Q: The target is a (-)-germacrene D synthase-like protein from Lamiales, possibly just one domain: MHQKELSDITQWWKALEFEKKLPFARDRLVECYFWILCVYFEPQYSLARKILTKVIATASTIDDIYDVYGTLDELKLFTDAIEMWDFSAGDQLPSYMQYFYKSLLDVYLEAERES

The starting design is a 69-residue minibinder: NESEKELLKEIIKMIKEEQKGWVKDKLKDAEDRHKNGDKKKGKEKSRRNLRRFIRRLLRLFRRFLRLAQ

How does it sit?

A: Every structure and outcome here is a computed prediction, untested by experiment. The binder lays two helices on the target. The first runs from target S115 past Y108 and W85 to L72, forming salt bridges with target E112, E83, D63 and D67. The second covers target A59, L52, Y40 and Y45. This design is the initial baseline.

Q: Does the binder attach better after L to R at position 27 and F to V at position 53?

A: No, it is predicted to attach less well. Binder R27 gains a salt bridge with target D80 but gives up leucine's contact with L75, while the smaller binder V53 hardly reaches target A59. Lost hydrophobic packing may outweigh the new charge pair, though either substitution could be responsible.

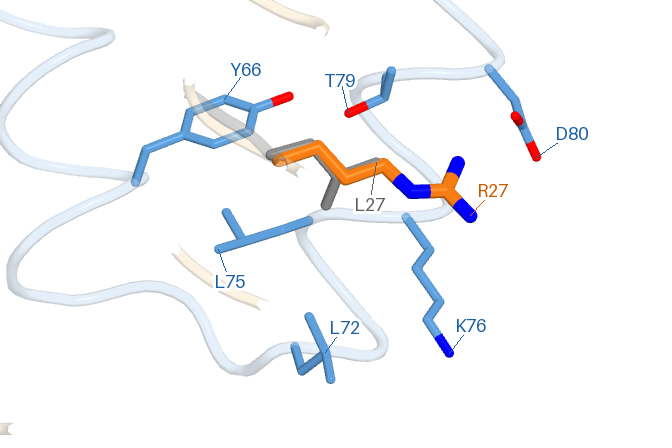
L to R at binder position 27 (old side chain gray, new orange), with target L75, K76, T79 and D80 in blue. Each close-up shows one of several predicted models, with close polar atoms joined by dashes; the text follows the consensus of the predictions, so the two can differ.

Q: Would V to A at position 23 mature affinity?

A: No, predicted affinity stays flat. The valine touches target I62, Y66, T79 and I82, whereas alanine keeps only I82. The lost contacts apparently matter little.

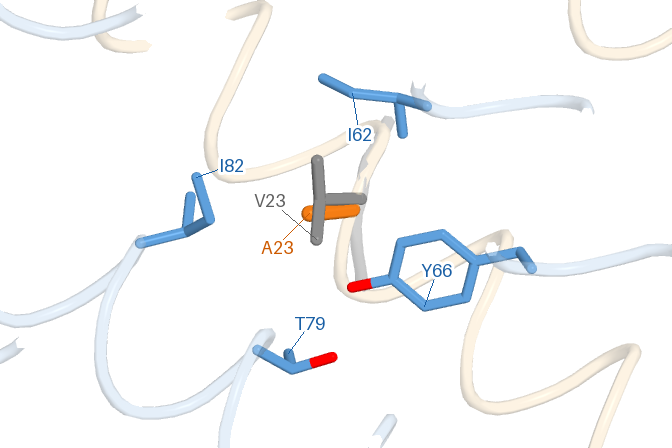
V to A at binder position 23, with target I62, Y66, T79 and I82.

Q: Would I to Y at position 11 make a stronger or weaker candidate?

A: Stronger, the predictions suggest, and it becomes the baseline. The isoleucine has no consistent target contact, but tyrosine rests against target A48. Binder L8 also reaches target A48, and binder I12 reaches target I51, so the gain may reflect how this whole stretch settles.

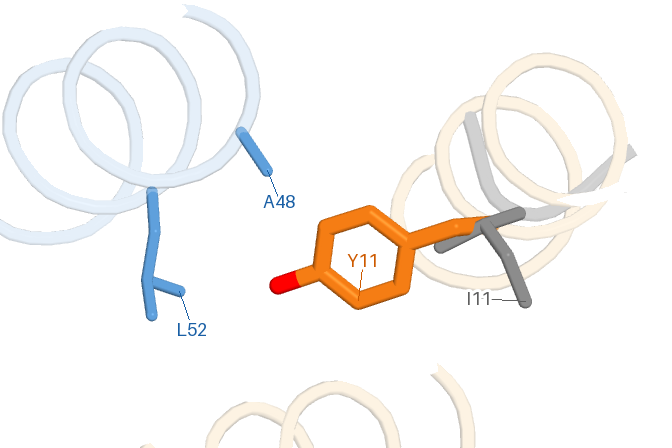
I to Y at binder position 11, with target A48 and L52.

Q: Would skipping Q to E at position 19 mean missing a better binder?

A: No, it is expected to bind about the same. Glutamate loses glutamine's contact with target L104 but keeps the hydrogen bond to Y108, which either side chain can accept.

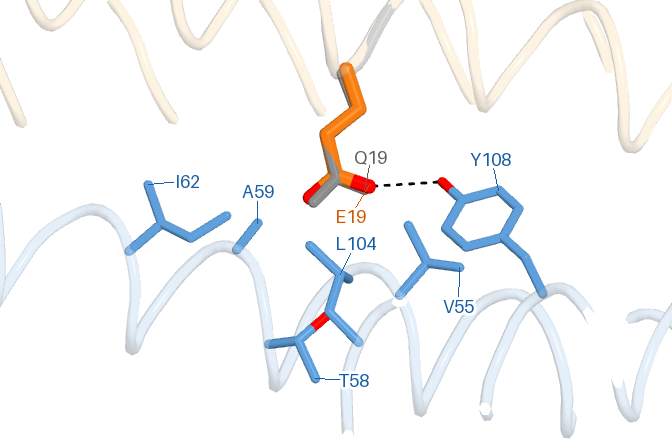
Q to E at binder position 19, with target L104 and Y108.

Q: Is binding better after L to R at position 8 and A to F at position 30, or not?

A: Not better; it is predicted to be worse. Binder R8 keeps target S115 but loses L47 and A48, a nonpolar patch that probably suits leucine better. Binder F30 leans on target L72 and L75, which alanine only grazes, while binder H34 loses target L72. Neither substitution can be singled out.

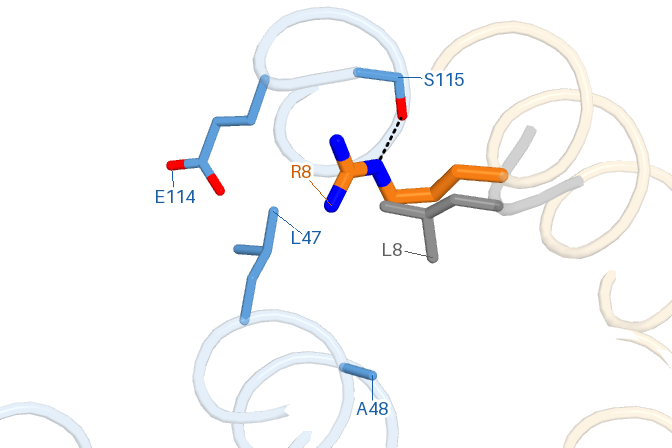
L to R at binder position 8, with target L47, A48 and S115.

Q: Does L to V at position 57, with F to D at position 61, improve attachment?

A: No, modelled attachment weakens. Binder V57 only brushes target L52. Binder D61 hydrogen-bonds to target Y40 but loses the ring's packing against A48 and L52. A charge in this hydrophobic patch is plausibly costly, though the pair alone cannot establish that.

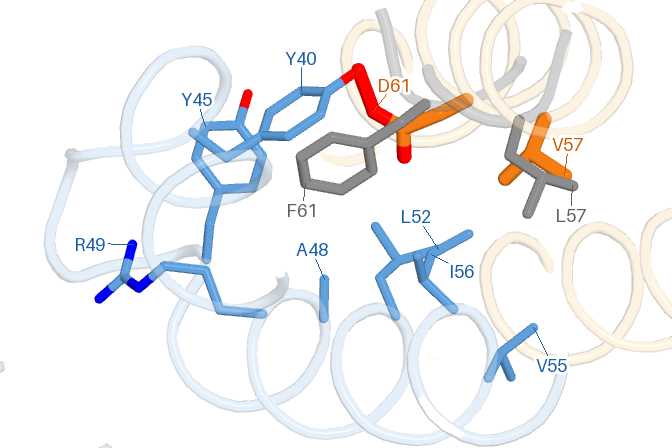
F to D at binder position 61 and L to V at position 57, with target Y40, A48 and L52.

Q: Is L to F at position 8 affinity-maturing?

A: No, computed affinity holds level. Phenylalanine keeps target L47, A48 and S115 and adds A111, but binder I12 loses target I51. The site seems to accept a larger hydrophobe without rewarding it.

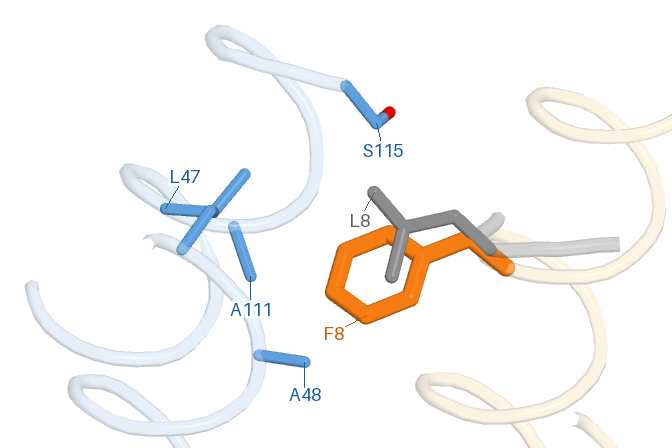
L to F at binder position 8, with target L47, A48, A111 and S115.

Q: Is the candidate with K to R at position 16 stronger or weaker?

A: Neither; it is predicted to be equivalent. Like lysine, arginine lies against target W85 and Y108 and forms a salt bridge with E112. Both offer a long stem with a positive tip.

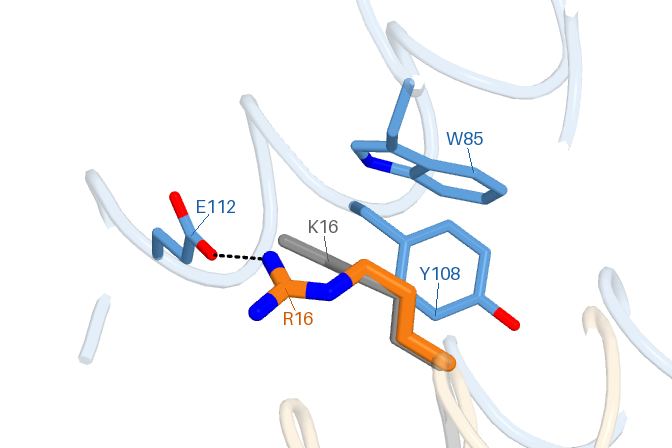
K to R at binder position 16, with target W85, Y108 and E112.

Q: Would dropping the candidate with K to M at position 16 and L to A at position 57 forfeit a better binder?

A: No, drop it; predicted binding declines sharply. Binder M16 still packs against target W85 and Y108 but has no charge to pair with E112. Binder A57 is almost out of reach of target L52. Either loss, or both, could explain the fall.

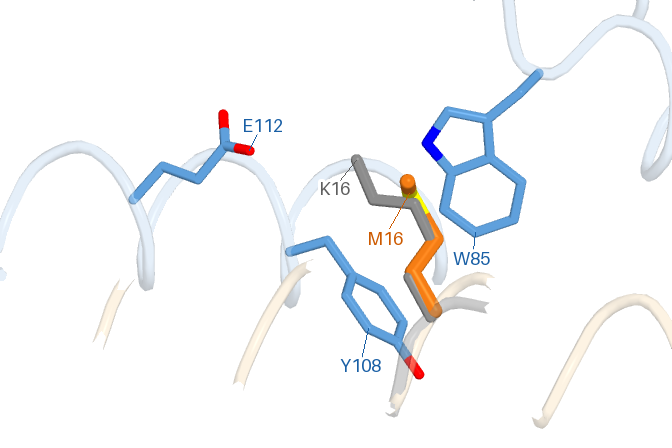
K to M at binder position 16, with target W85, Y108 and E112.

Q: Is binding better after Y to L at position 11?

A: Not better; the prediction is essentially unchanged. Leucine makes no lasting target contact, while binder I15 picks up target V55. Touching target A48 from position 11 therefore seems dispensable, and the contacts do not fully explain tyrosine's advantage over isoleucine.

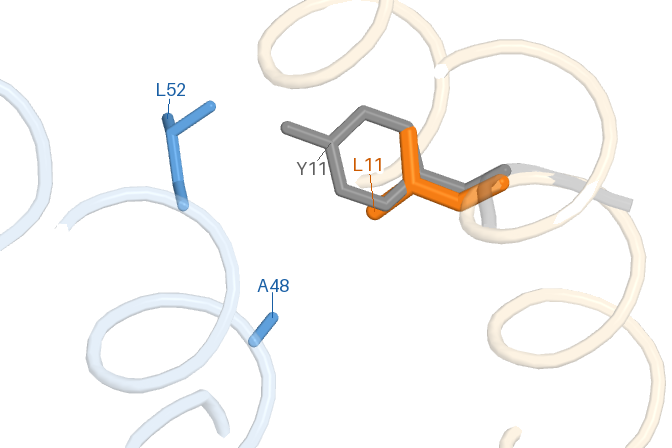
Y to L at binder position 11, with target A48 and L52.

Q: Does the binder hold on better with Q to E at position 19 and L to F at position 27?

A: No, about as before in the prediction. Binder E19 again keeps its hydrogen bond to target Y108 and loses L104. Binder F27 retains leucine's contacts and adds target Y66 and L72, but binder L8 and I12 lose some packing farther along the helix.

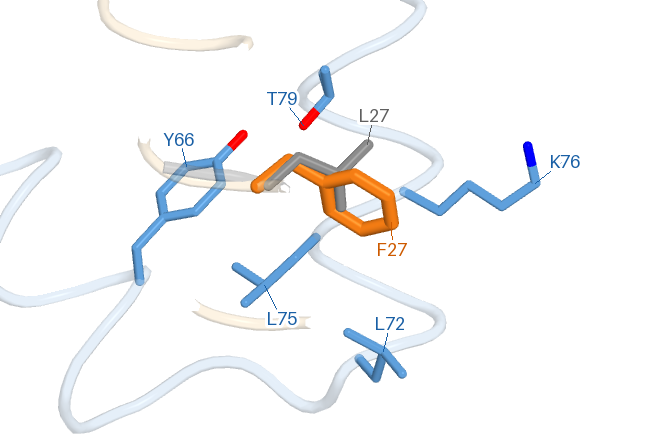
L to F at binder position 27, with target Y66, L72, L75, K76 and T79.

Q: Would I to L at position 15, with L to V at position 65, mature affinity?

A: Yes, predicted affinity improves, and both substitutions enter the baseline. Binder residue 15 switches from target Y108 to I51, while binder V65 keeps target Y40 and Y45. Binder Y11 gains a hydrogen bond to the backbone of target A48, binder Q19 reaches target W85, and binder F61 reaches target Y45. The reshaped hydrophobes may let both helices seat better, but the credit cannot be divided.

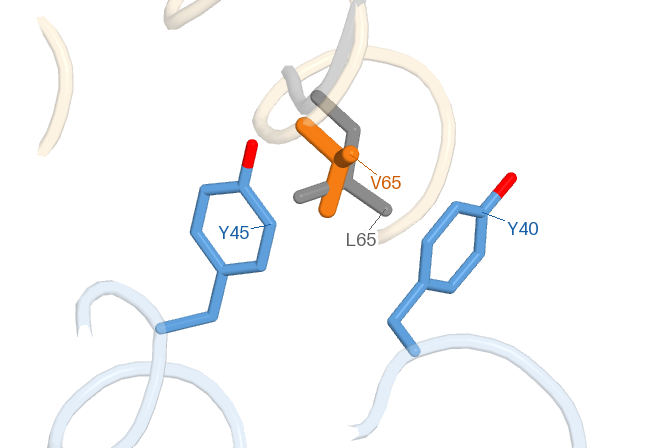
L to V at binder position 65, with target Y40 and Y45.

Q: Does L to V at position 57 alone give a stronger or weaker candidate?

A: Neither; it looks equivalent in the model. Valine now keeps target L52 and adds I56. This points toward aspartate at binder position 61 as the trouble in the earlier pair, although the baseline has since changed.

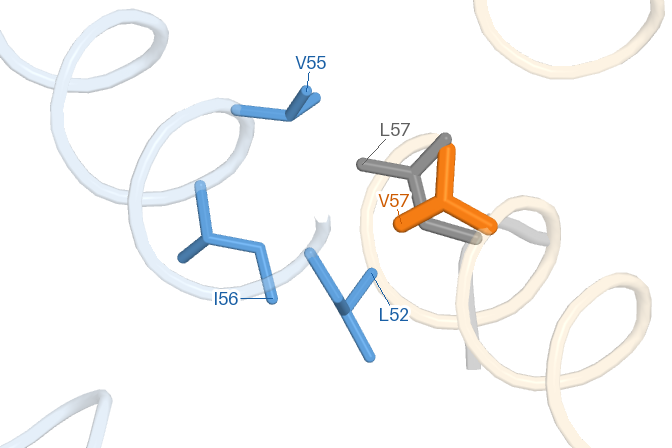
L to V at binder position 57, with target L52, V55 and I56.

Q: Would leaving out A to P at position 30 mean missing a better binder?

A: No, leave it out; binding is expected to decline. Alanine skims target Y66, L72 and L75, while proline has no stable contact. Binder Y11 loses its hydrogen bond to target A48, and binder L15 loses target I51. Proline cannot donate a backbone hydrogen bond, so it may distort the first helix.

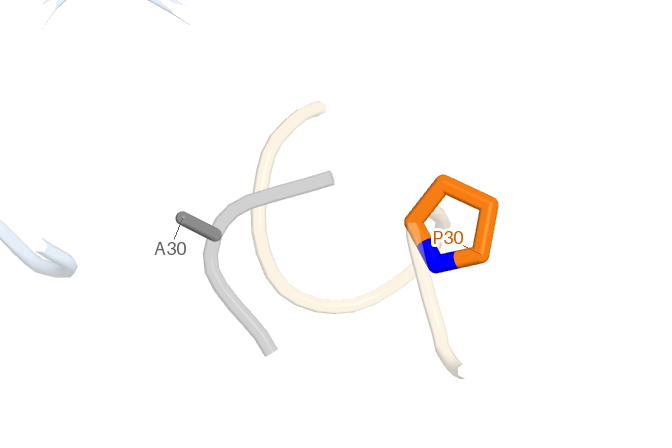
A to P at binder position 30, with the old binder laid onto the new pose and no target residue near enough to draw.

Q: Is binding better after Y to F at position 11 and V to I at position 65, or not?

A: Not better; computed binding stays about the same. Binder F11 still touches target A48 but lacks the hydroxyl for the hydrogen bond, which thus appears optional. Binder I65 covers target Y40 and Y45 as valine does.

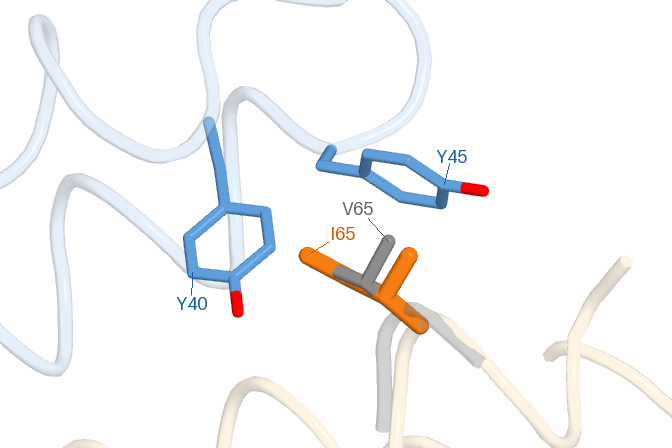
V to I at binder position 65, with target Y40 and Y45.

Q: Does the binder attach better after E to Y at position 31?

A: No, it is predicted to attach much as before. Glutamate and tyrosine both lie against target L72, and the ring finds no additional partner.

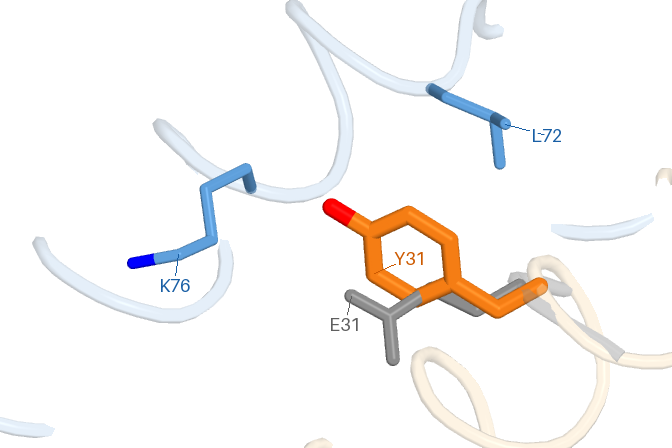
E to Y at binder position 31, with target L72 and K76.

Q: Would E to R at position 31 count as affinity-maturing?

A: No, modelled affinity stays flat. Arginine makes only glancing contact with target L72 and K76. With acidic, aromatic and basic side chains faring alike, this position seems to contribute little.

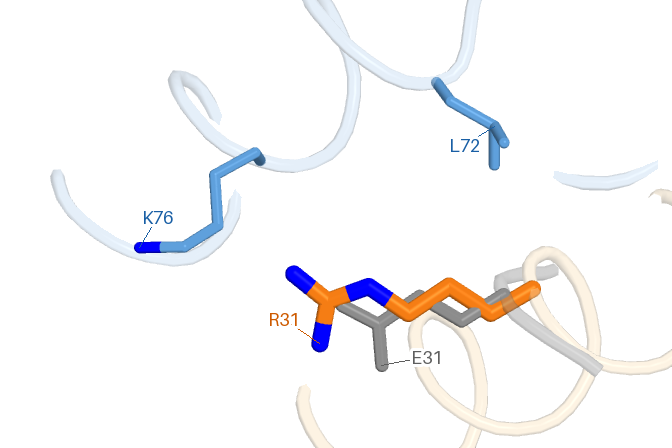
E to R at binder position 31, with target L72 and K76.

Q: Which design is best overall?

A: The one carrying I to Y at position 11, I to L at position 15 and L to V at position 65. It is predicted to bind far better than the start, with a confidently modelled interface. Its sequence is: NESEKELLKEYIKMLKEEQKGWVKDKLKDAEDRHKNGDKKKGKEKSRRNLRRFIRRLLRLFRRFVRLAQ

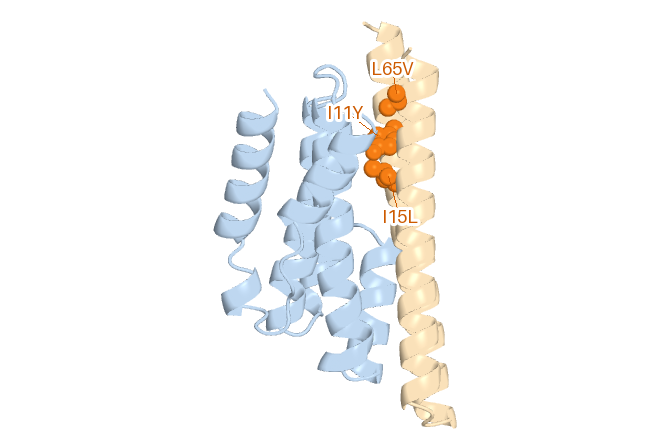
The final complex, with the target pale blue, the binder pale orange and the side chains that differ from the start as orange spheres.

Q: What does this target want from a binder?

A: The predictions favor hydrophobic coverage from both helices around target L47, A48, I51, L52, Y40 and Y45. On the binder, that means leucine or phenylalanine at 8, tyrosine at 11 (leucine or phenylalanine also serves), leucine at 15, leucine or valine at 57, phenylalanine at 61, and valine or isoleucine at 65.

Elsewhere, they favor lysine or arginine at binder position 16 facing target E112, a hydrogen-bond partner at 19 for target Y108, and large hydrophobes at 27 and 53. Binder K24, K26 and R33 pair with target acids but are never varied. Binder positions 23 and 31 tolerate the changes tried.

The predictions argue against proline at binder position 30. Less certainly, since these come only in pairs, they disfavor charges at 8, 27 or 61, phenylalanine at 30, valine at 53, and especially an uncharged 16 combined with alanine at 57.